Q: The target is the transcriptional repressor SdpR from Alphaproteobacteria, possibly a single domain of it: MTDLDATFAALADPTRRAILSMLLEDDMAVTDVAEPFDMSLAAISKHLIILQKAGLISQEKRGRVKWCKLEPDALRGASTWMQSFGQFEPVNLDAFEAFLATQLEDE

The starting design is a 78-residue minibinder: SNEEKELLEIMEFILDILVKRLMKKVKKYGKWGKKIEEAAENYLNSDMGSLQAKFKVFQESLEEIKEEVKEEEKKENQ

Co-folded model of the target and the binder:
Amino acid sequence: MTDLDATFAALADPTRRAILSMLLEDDMAVTDVAEPFDMSLAAISKHLIILQKAGLISQEKRGRVKWCKLEPDALRGASTWMQSFGQFEPVNLDAFEAFLATQLEDE
Amino acid sequence: SNEEKELLEIMEFILDILVKRLMKKVKKYGKWGKKIEEAAENYLNSDMGSLQAKFKVFQESLEEIKEEVKEEEKKENQ
Repeated sequence: MTDLDATFAALADPTRRAILSMLLEDDMAVTDVAEPFDMSLAAISKHLIILQKAGLISQEKRGRVKWCKLEPDALRGASTWMQSFGQFEPVNLDAFEAFLATQLEDE
Repeated sequence: SNEEKELLEIMEFILDILVKRLMKKVKKYGKWGKKIEEAAENYLNSDMGSLQAKFKVFQESLEEIKEEVKEEEKKENQ
């Protein structure tokens, strides 16, 4: 499965999209990710593996606790693919951020 | 169709994440950060019927801010 195929497959599930929204706010322990869902930890862990294989999150052990972190840069390819349809302005938010850094950060 | 609706939901989700990421990264730019955050909040809270239309409005707001930044830099170099 290509990186793009894996990304869209991972995003085609509302539970996985909810997990990503939570991780956008802060890194989370795996047990904390599972807490708001009416699902077993094992079921949530399968979702996290799918997200990790797609590159959308990373997981690391910090002491005895496994933590999840969002990897939003993995969405860059999907965003570029969407813009290639011509239905969206060819806006690169990374380029806008780079513009701001160039103009404003030398101070 | 259901497939088109699912694709649009995923596309909107991707754009929402990227816009929210931009909001967090621009907080350090003071008044410019606040202007960008306002544009992003308008996008995220918009109930426009078309994802393309609401994203276009957001993009136009960012271009306007970009031009304002350039104009202020010209004044500082005079």

What is the site like?

A: It is largely helical and hydrophobic, running from target Leu11, Leu20 and Leu24 past Leu75, Met82 and Phe88 to Phe96, Phe99 and Leu104, with charged residues such as Arg17 and Glu97 alongside. The binder meets it mainly through helices 1 and 3 and the loop after helix 1. All structures and binding outcomes here are computed, not measured.

Q: Call the best design so far the parent, and compare each mutant with it. Is the substitution K66N good or bad for binding?

A: Bad, by prediction, so the parent stays. Binder Lys66, in helix 3, rests against target Phe99, and asparagine touches Phe96 as well. A short polar amide may suit these rings less than lysine's long carbon chain. Binder Lys28 also loses its salt bridge to target Glu105.

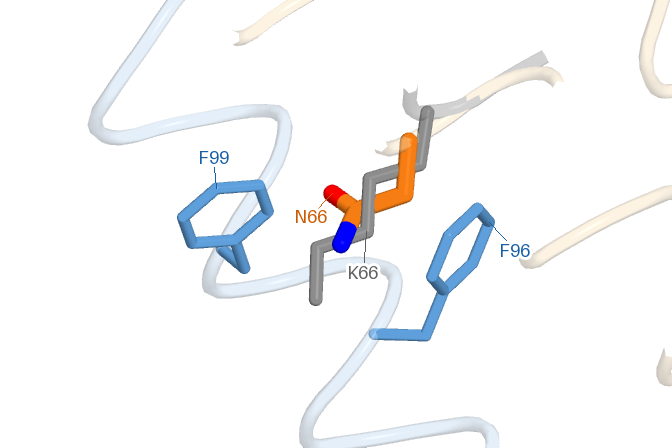
K66N beside target Phe96 and Phe99, with the old side chain gray, the new one orange and target residues blue. Only one of the repeated predictions is pictured each time, with dashes for its possible hydrogen bonds; the description keeps to bonds found in a majority of the models.

Q: Does K66M leave binding unchanged?

A: Yes, predicted binding is about the same, and Lys66 stays. Methionine lies against target Phe96 and Phe99, a reasonable hydrophobic match that brings no clear benefit. Binder Lys28 moves its salt bridge from target Glu105 to Asp106.

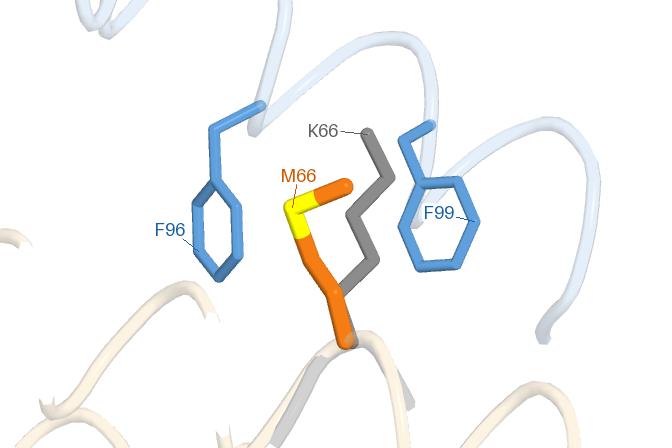
K66M beside target Phe96 and Phe99.

Q: In which direction does E73I shift affinity?

A: Upward; affinity is predicted to rise, and this mutant becomes the parent. Binder position 73, in helix 3, only grazes target Gln103 with either side chain, so the contacts don't explain the gain.

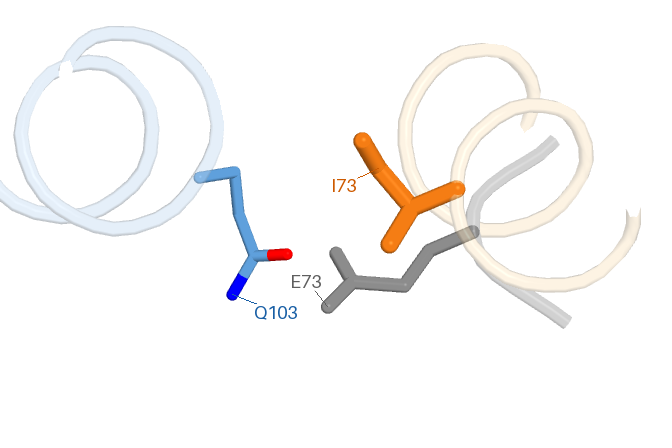
E73I near target Gln103.

Q: Up, down or flat: binding after I14P with I17M?

A: Up, in the model, and both helix 1 substitutions carry forward. Binder Ile14 touches target Phe8, Leu11, Leu75 and Met82; proline keeps the leucines and trades the others for little Ala78 and Ser79. Binder Ile17 meets target Leu24 and Leu75, while the longer, flexible methionine also reaches Leu20, Ser21 and Leu70. Proline usually strains a helix, but the pair may fit this surface more closely. Neither can be credited alone.

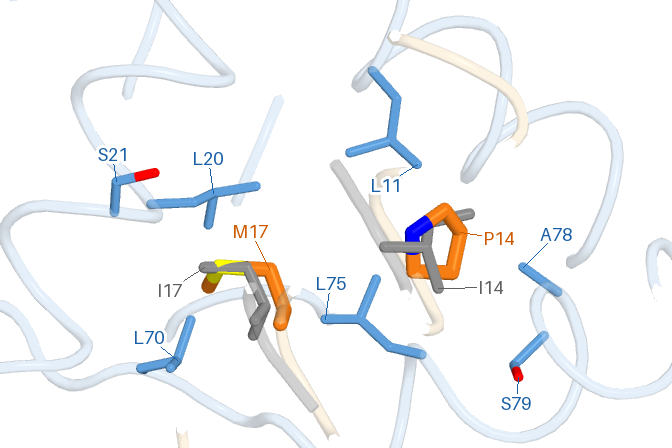
I14P and I17M among target Leu11, Leu20, Ser21, Leu70, Leu75, Ala78 and Ser79.

Q: What happens if we go with M17Q and Y29W?

A: Predicted binding gets much weaker, so neither is kept. Binder Gln17 hydrogen-bonds to target Ser21 and still meets Leu75, but gives up Leu20, Leu24 and Leu70. In the binder's loop, Trp29 keeps target Leu100 and Leu104 and adds Ala101, but lacks tyrosine's hydrogen bond to Glu105. Either that loss or a polar group among leucines could be responsible.

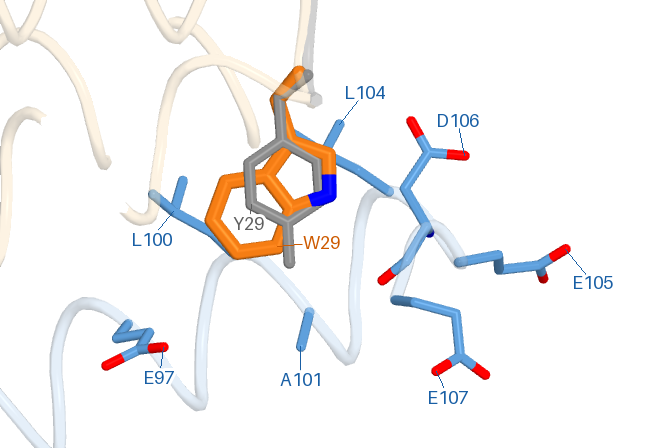
Y29W with target Leu100, Ala101, Leu104 and Glu105.

Q: Good or bad for binding: Q52W, V57K and V69I together?

A: Good, as modelled, and this is the new parent. All lie in helix 3. Binder Gln52 sits against target Gly86 and Phe88, whereas tryptophan spreads across Met82, Phe85 and Phe88, plausibly a better match for that greasy patch. Binder position 57 has no lasting target contact either way. Binder Ile69 keeps valine's contacts with target Phe99 and Leu104 but drops Gln103. The individual contributions aren't separated.

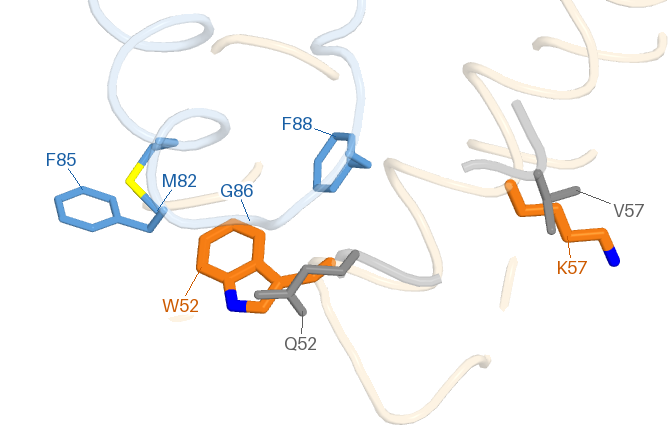
Q52W and V57K, shown with target Met82, Phe85, Gly86 and Phe88.

Q: Does F13E with K70F leave binding unchanged?

A: No, computed binding falls sharply, and the parent stands. There, binder Phe13 in helix 1 nestles against target Leu11, Arg17 and Leu20, and binder Lys70 in helix 3 leans on target Phe99. The mutant can't be placed reliably, so its contacts are unknown. Burying a charge beside leucines is one plausible cost.

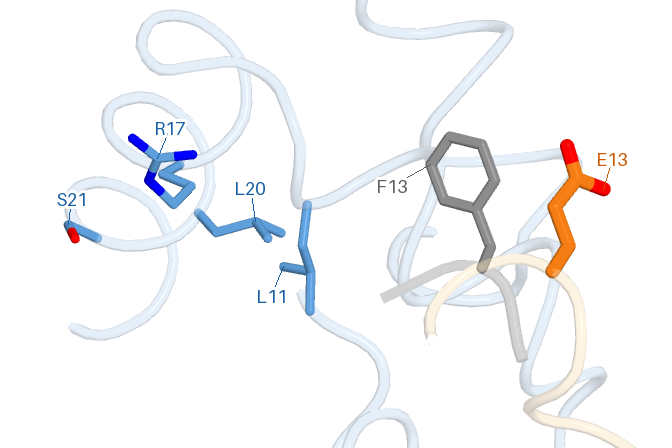
F13E with target Leu11, Arg17, Leu20 and Ser21.

Q: Which way does K66M shift affinity in the present parent?

A: Downward; affinity is expected to drop, so Lys66 remains. Both side chains touch target Phe99. Farther off, binder Pro14 and Leu18 lose target Leu75, while binder Phe13 gains it. Since this substitution is neutral in the starting design, its effect seems to depend on the surrounding sequence.

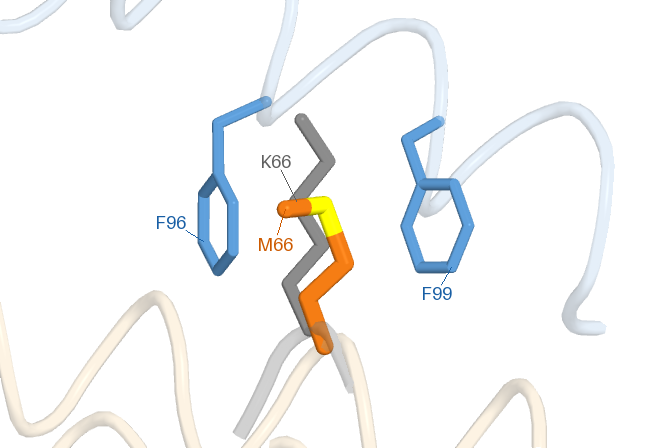
K66M near target Phe96 and Phe99.

Q: Is binding up, down or flat after F13M, Y29F and G30Y?

A: Far down, by prediction, and none is kept. No dependable bound arrangement emerges, so only the parent offers clues. Binder Phe13 loses the ring that meets target Leu11, Arg17 and Leu20. Binder Tyr29, against target Leu100, Leu104 and Glu105, loses its hydroxyl. Binder Gly30 just brushes target Glu107, but its flexibility may help the loop turn.

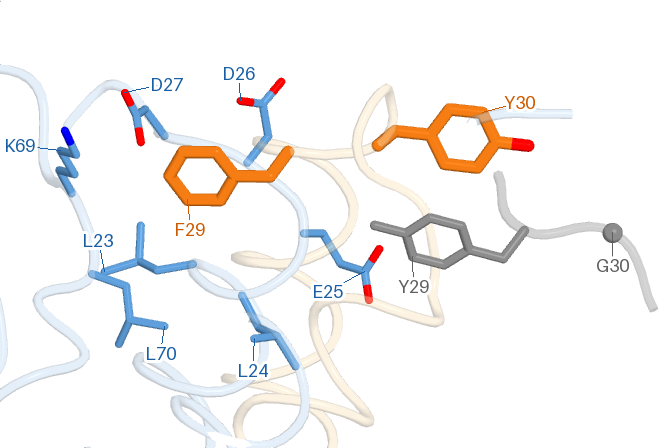
Y29F and G30Y, with the mutant overlaid on the parent's pose and target Leu24, Glu25, Asp26 and Leu70 among the residues drawn.

Q: What happens to binding with M17I and R21E?

A: Nothing really; it is predicted to be roughly unchanged, and the parent stays. Binder Ile17 retains only target Leu24 and Leu75. In helix 1, binder Glu21 touches target Leu24 and Pro72 as arginine does, without putting a positive charge near target Arg76. Relieved repulsion might offset lost packing, or both changes might matter little.

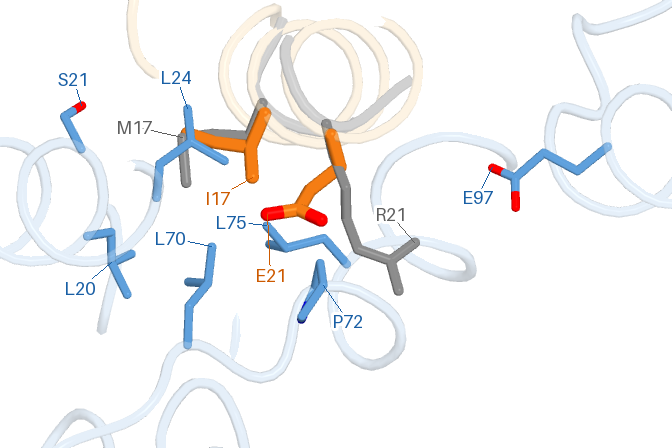
M17I and R21E with target Leu20, Leu24, Leu70, Pro72 and Leu75.

Q: Is L18Y with K28H good or bad for binding?

A: Very bad, in the prediction, so both are dropped. Binder Leu18, in helix 1, lies against target Leu75 and Arg76. Tyrosine leaves Leu75, reaches target Ser79 and Leu93, and hydrogen-bonds to Asp94. In the loop, binder Lys28 has a salt bridge to target Asp106 and a backbone hydrogen bond to Glu107, while histidine makes no persistent contact. The new contacts apparently don't repay the losses.

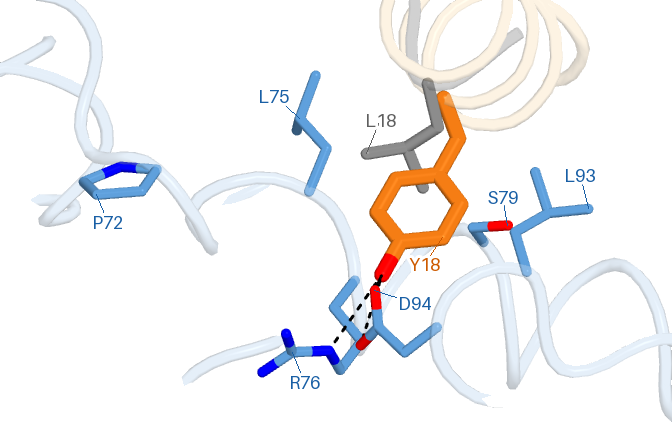
L18Y among target Leu75, Arg76, Ser79, Leu93 and Asp94.

Q: Do L18A and L22F leave binding unchanged?

A: No, modelled binding goes down, and the parent is retained. Binder Ala18 loses target Leu75 and Arg76 and only skims Ser79 and Leu93. A helical turn along, binder Phe22 keeps leucine's contacts with target Phe96 and Glu97 and adds Leu93. The larger ring may not make up for the gap alanine leaves.

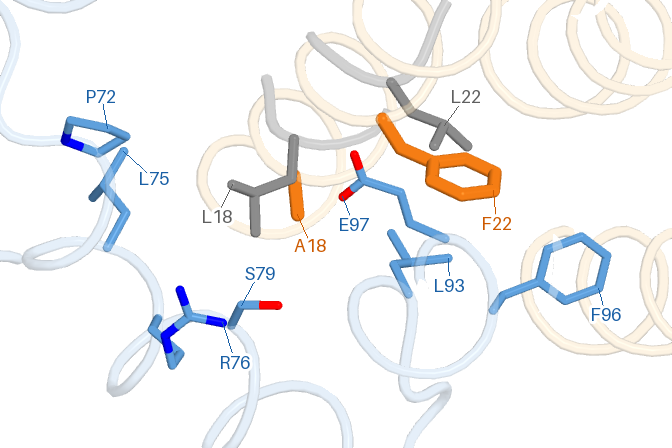
L18A and L22F with target Leu75, Arg76, Leu93, Phe96 and Glu97.

Q: In which direction do P14I, L15A and M17I move affinity?

A: Downward; predicted affinity drops, and none carries forward. Binder Ile14 regains target Phe8 and Met82, but binder Ile17 holds only target Leu75. Binder Leu15 has just glancing contacts, and alanine has no steady ones. Binder Leu18 also loses target Leu75 and Arg76. This supports the Pro14 and Met17 pairing, though L15A clouds the comparison.

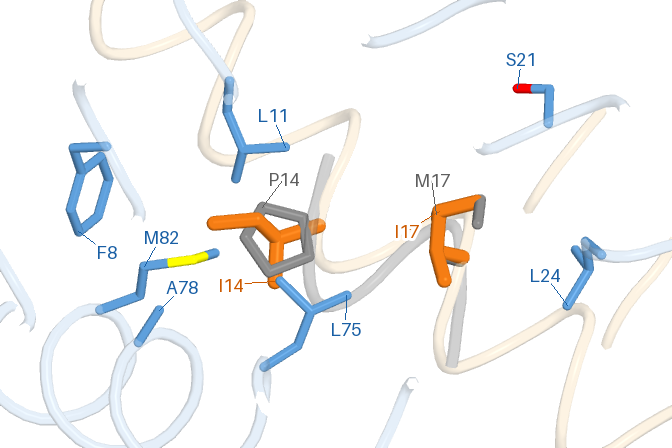
P14I and M17I with target Phe8, Leu11, Leu24, Leu75 and Met82.

Q: Up, down or flat after F13P and Y29H?

A: Steeply down, as computed, so the parent stays. The mutant's position on the target is too uncertain to read contacts from. Binder Pro13 removes the ring facing target Leu11 and Leu20 and, next to binder Pro14, may distort helix 1. Binder His29 would offer target Leu100 and Leu104 a smaller, more polar ring.

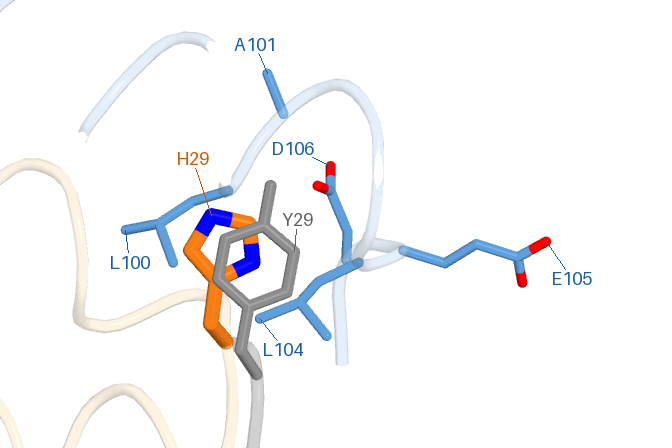
Y29H with target Leu100, Leu104 and Glu105.

Q: What happens if we choose E9S and K24R?

A: Binding is predicted to weaken, and neither helix 1 substitution is kept. Binder Glu9 forms a salt bridge with target Arg17, which the short, neutral serine scarcely reaches. Binder Arg24 preserves lysine's salt bridge to target Glu25 and the hydrogen bond to its backbone, but loses the one to target Leu24's backbone. The missing charge pair is a plausible cause, though it isn't isolated.

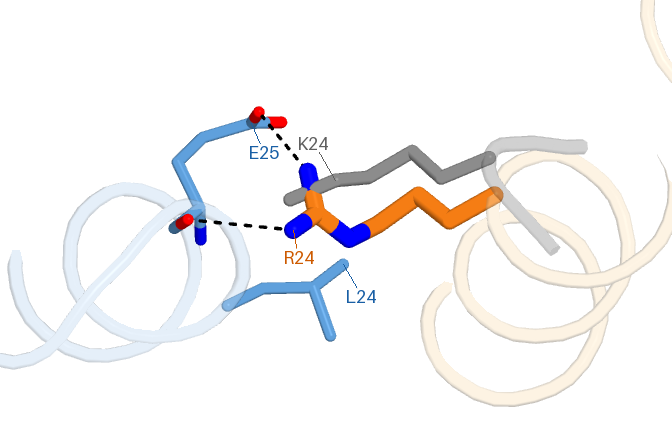
K24R beside target Leu24 and Glu25.

Q: Good or bad: I10R with F13L?

A: Very bad for predicted binding, and both are discarded. In the parent's helix 1, Ile10 covers target Leu11 and Ala12, next to binder Phe13. The mutant yields no trustworthy complex. Arginine would bring positive charge to a hydrophobic spot near target Arg17, and leucine may underfill the ring's space.

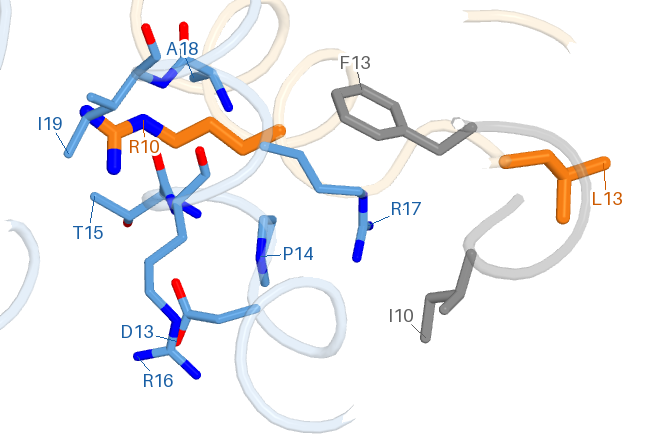
I10R and F13L, with the mutant overlaid on the parent's pose and target Asp13 through Ile19 drawn.

Q: Do Y29E, F55Q and F58Q leave binding unchanged?

A: No, expected binding drops greatly, and the parent stands. There, binder Tyr29 meets target Leu100, Leu104 and Glu105. In helix 3, binder Phe55 meets target Gln83 and Phe88, and binder Phe58 meets target Val91. The mutant has no reliable placement, but swapping these rings for polar groups probably strips away hydrophobic packing and might unsettle the binder's fold.

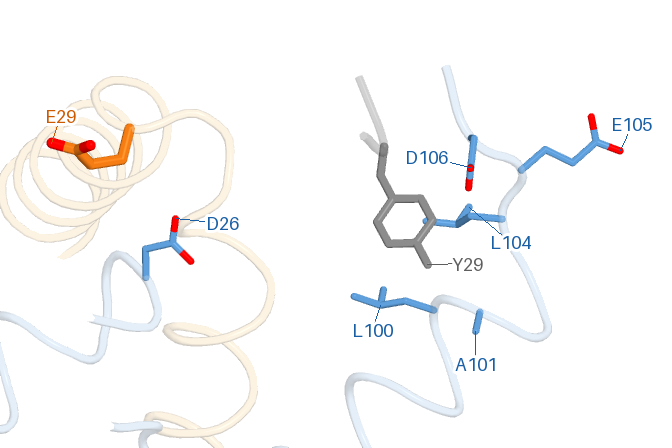
Y29E, with the mutant overlaid on the parent's pose and target Leu100, Leu104, Glu105 and Asp106 drawn.

Q: Which design is best overall?

A: The one carrying I14P, I17M, Q52W, V57K, V69I and E73I. It is predicted to bind far better than the start, with a confidently modelled interface.

Its sequence is: SNEEKELLEIMEFPLDMLVKRLMKKVKKYGKWGKKIEEAAENYLNSDMGSLWAKFKKFQESLEEIKEEIKEEIKKENQ

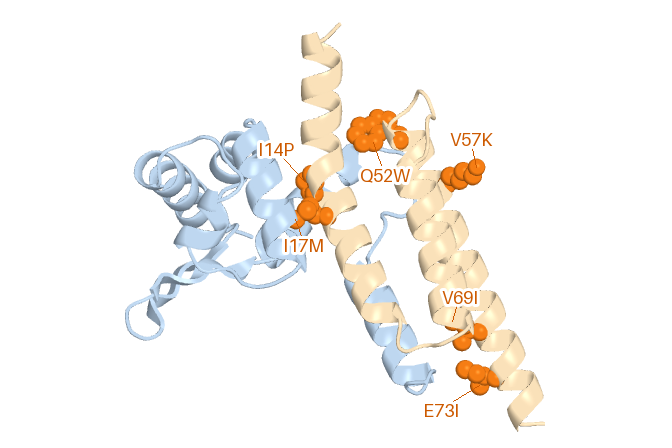
The final complex, with the target pale blue, the binder pale orange and side chains that differ from the start as orange spheres.

Q: What does this target want from a binder?

A: The predictions favor a long hydrophobic face with charged partners alongside. On binder helix 1, that means Ile10 and aromatic Phe13 against target Leu11, then compact Pro14, long nonpolar Met17 and Leu18 around target Leu75, although isoleucine at 17 is tolerated together with R21E. On binder helix 3, they favor the rings of Trp52 and Phe55 at target Phe88, Phe58 at target Val91, and isoleucines at 69 and 73. Neither alternative tried improves on binder Lys66. In the binder's loop, Tyr29 covers target Leu100 and Leu104. Binder Glu9, Lys24 and Lys28 pair with target Arg17, Glu25 and Asp106, respectively.

The predictions disfavor mutants that put polar groups on the hydrophobic face, shrink or enlarge binder Leu18, or remove the charge at binder position 9 or 28. Every mutant altering binder Phe13 or Tyr29 fares far worse, even with similar side chains. Each also carries other substitutions, so the importance of these two rings is inferred, but they are the first to preserve.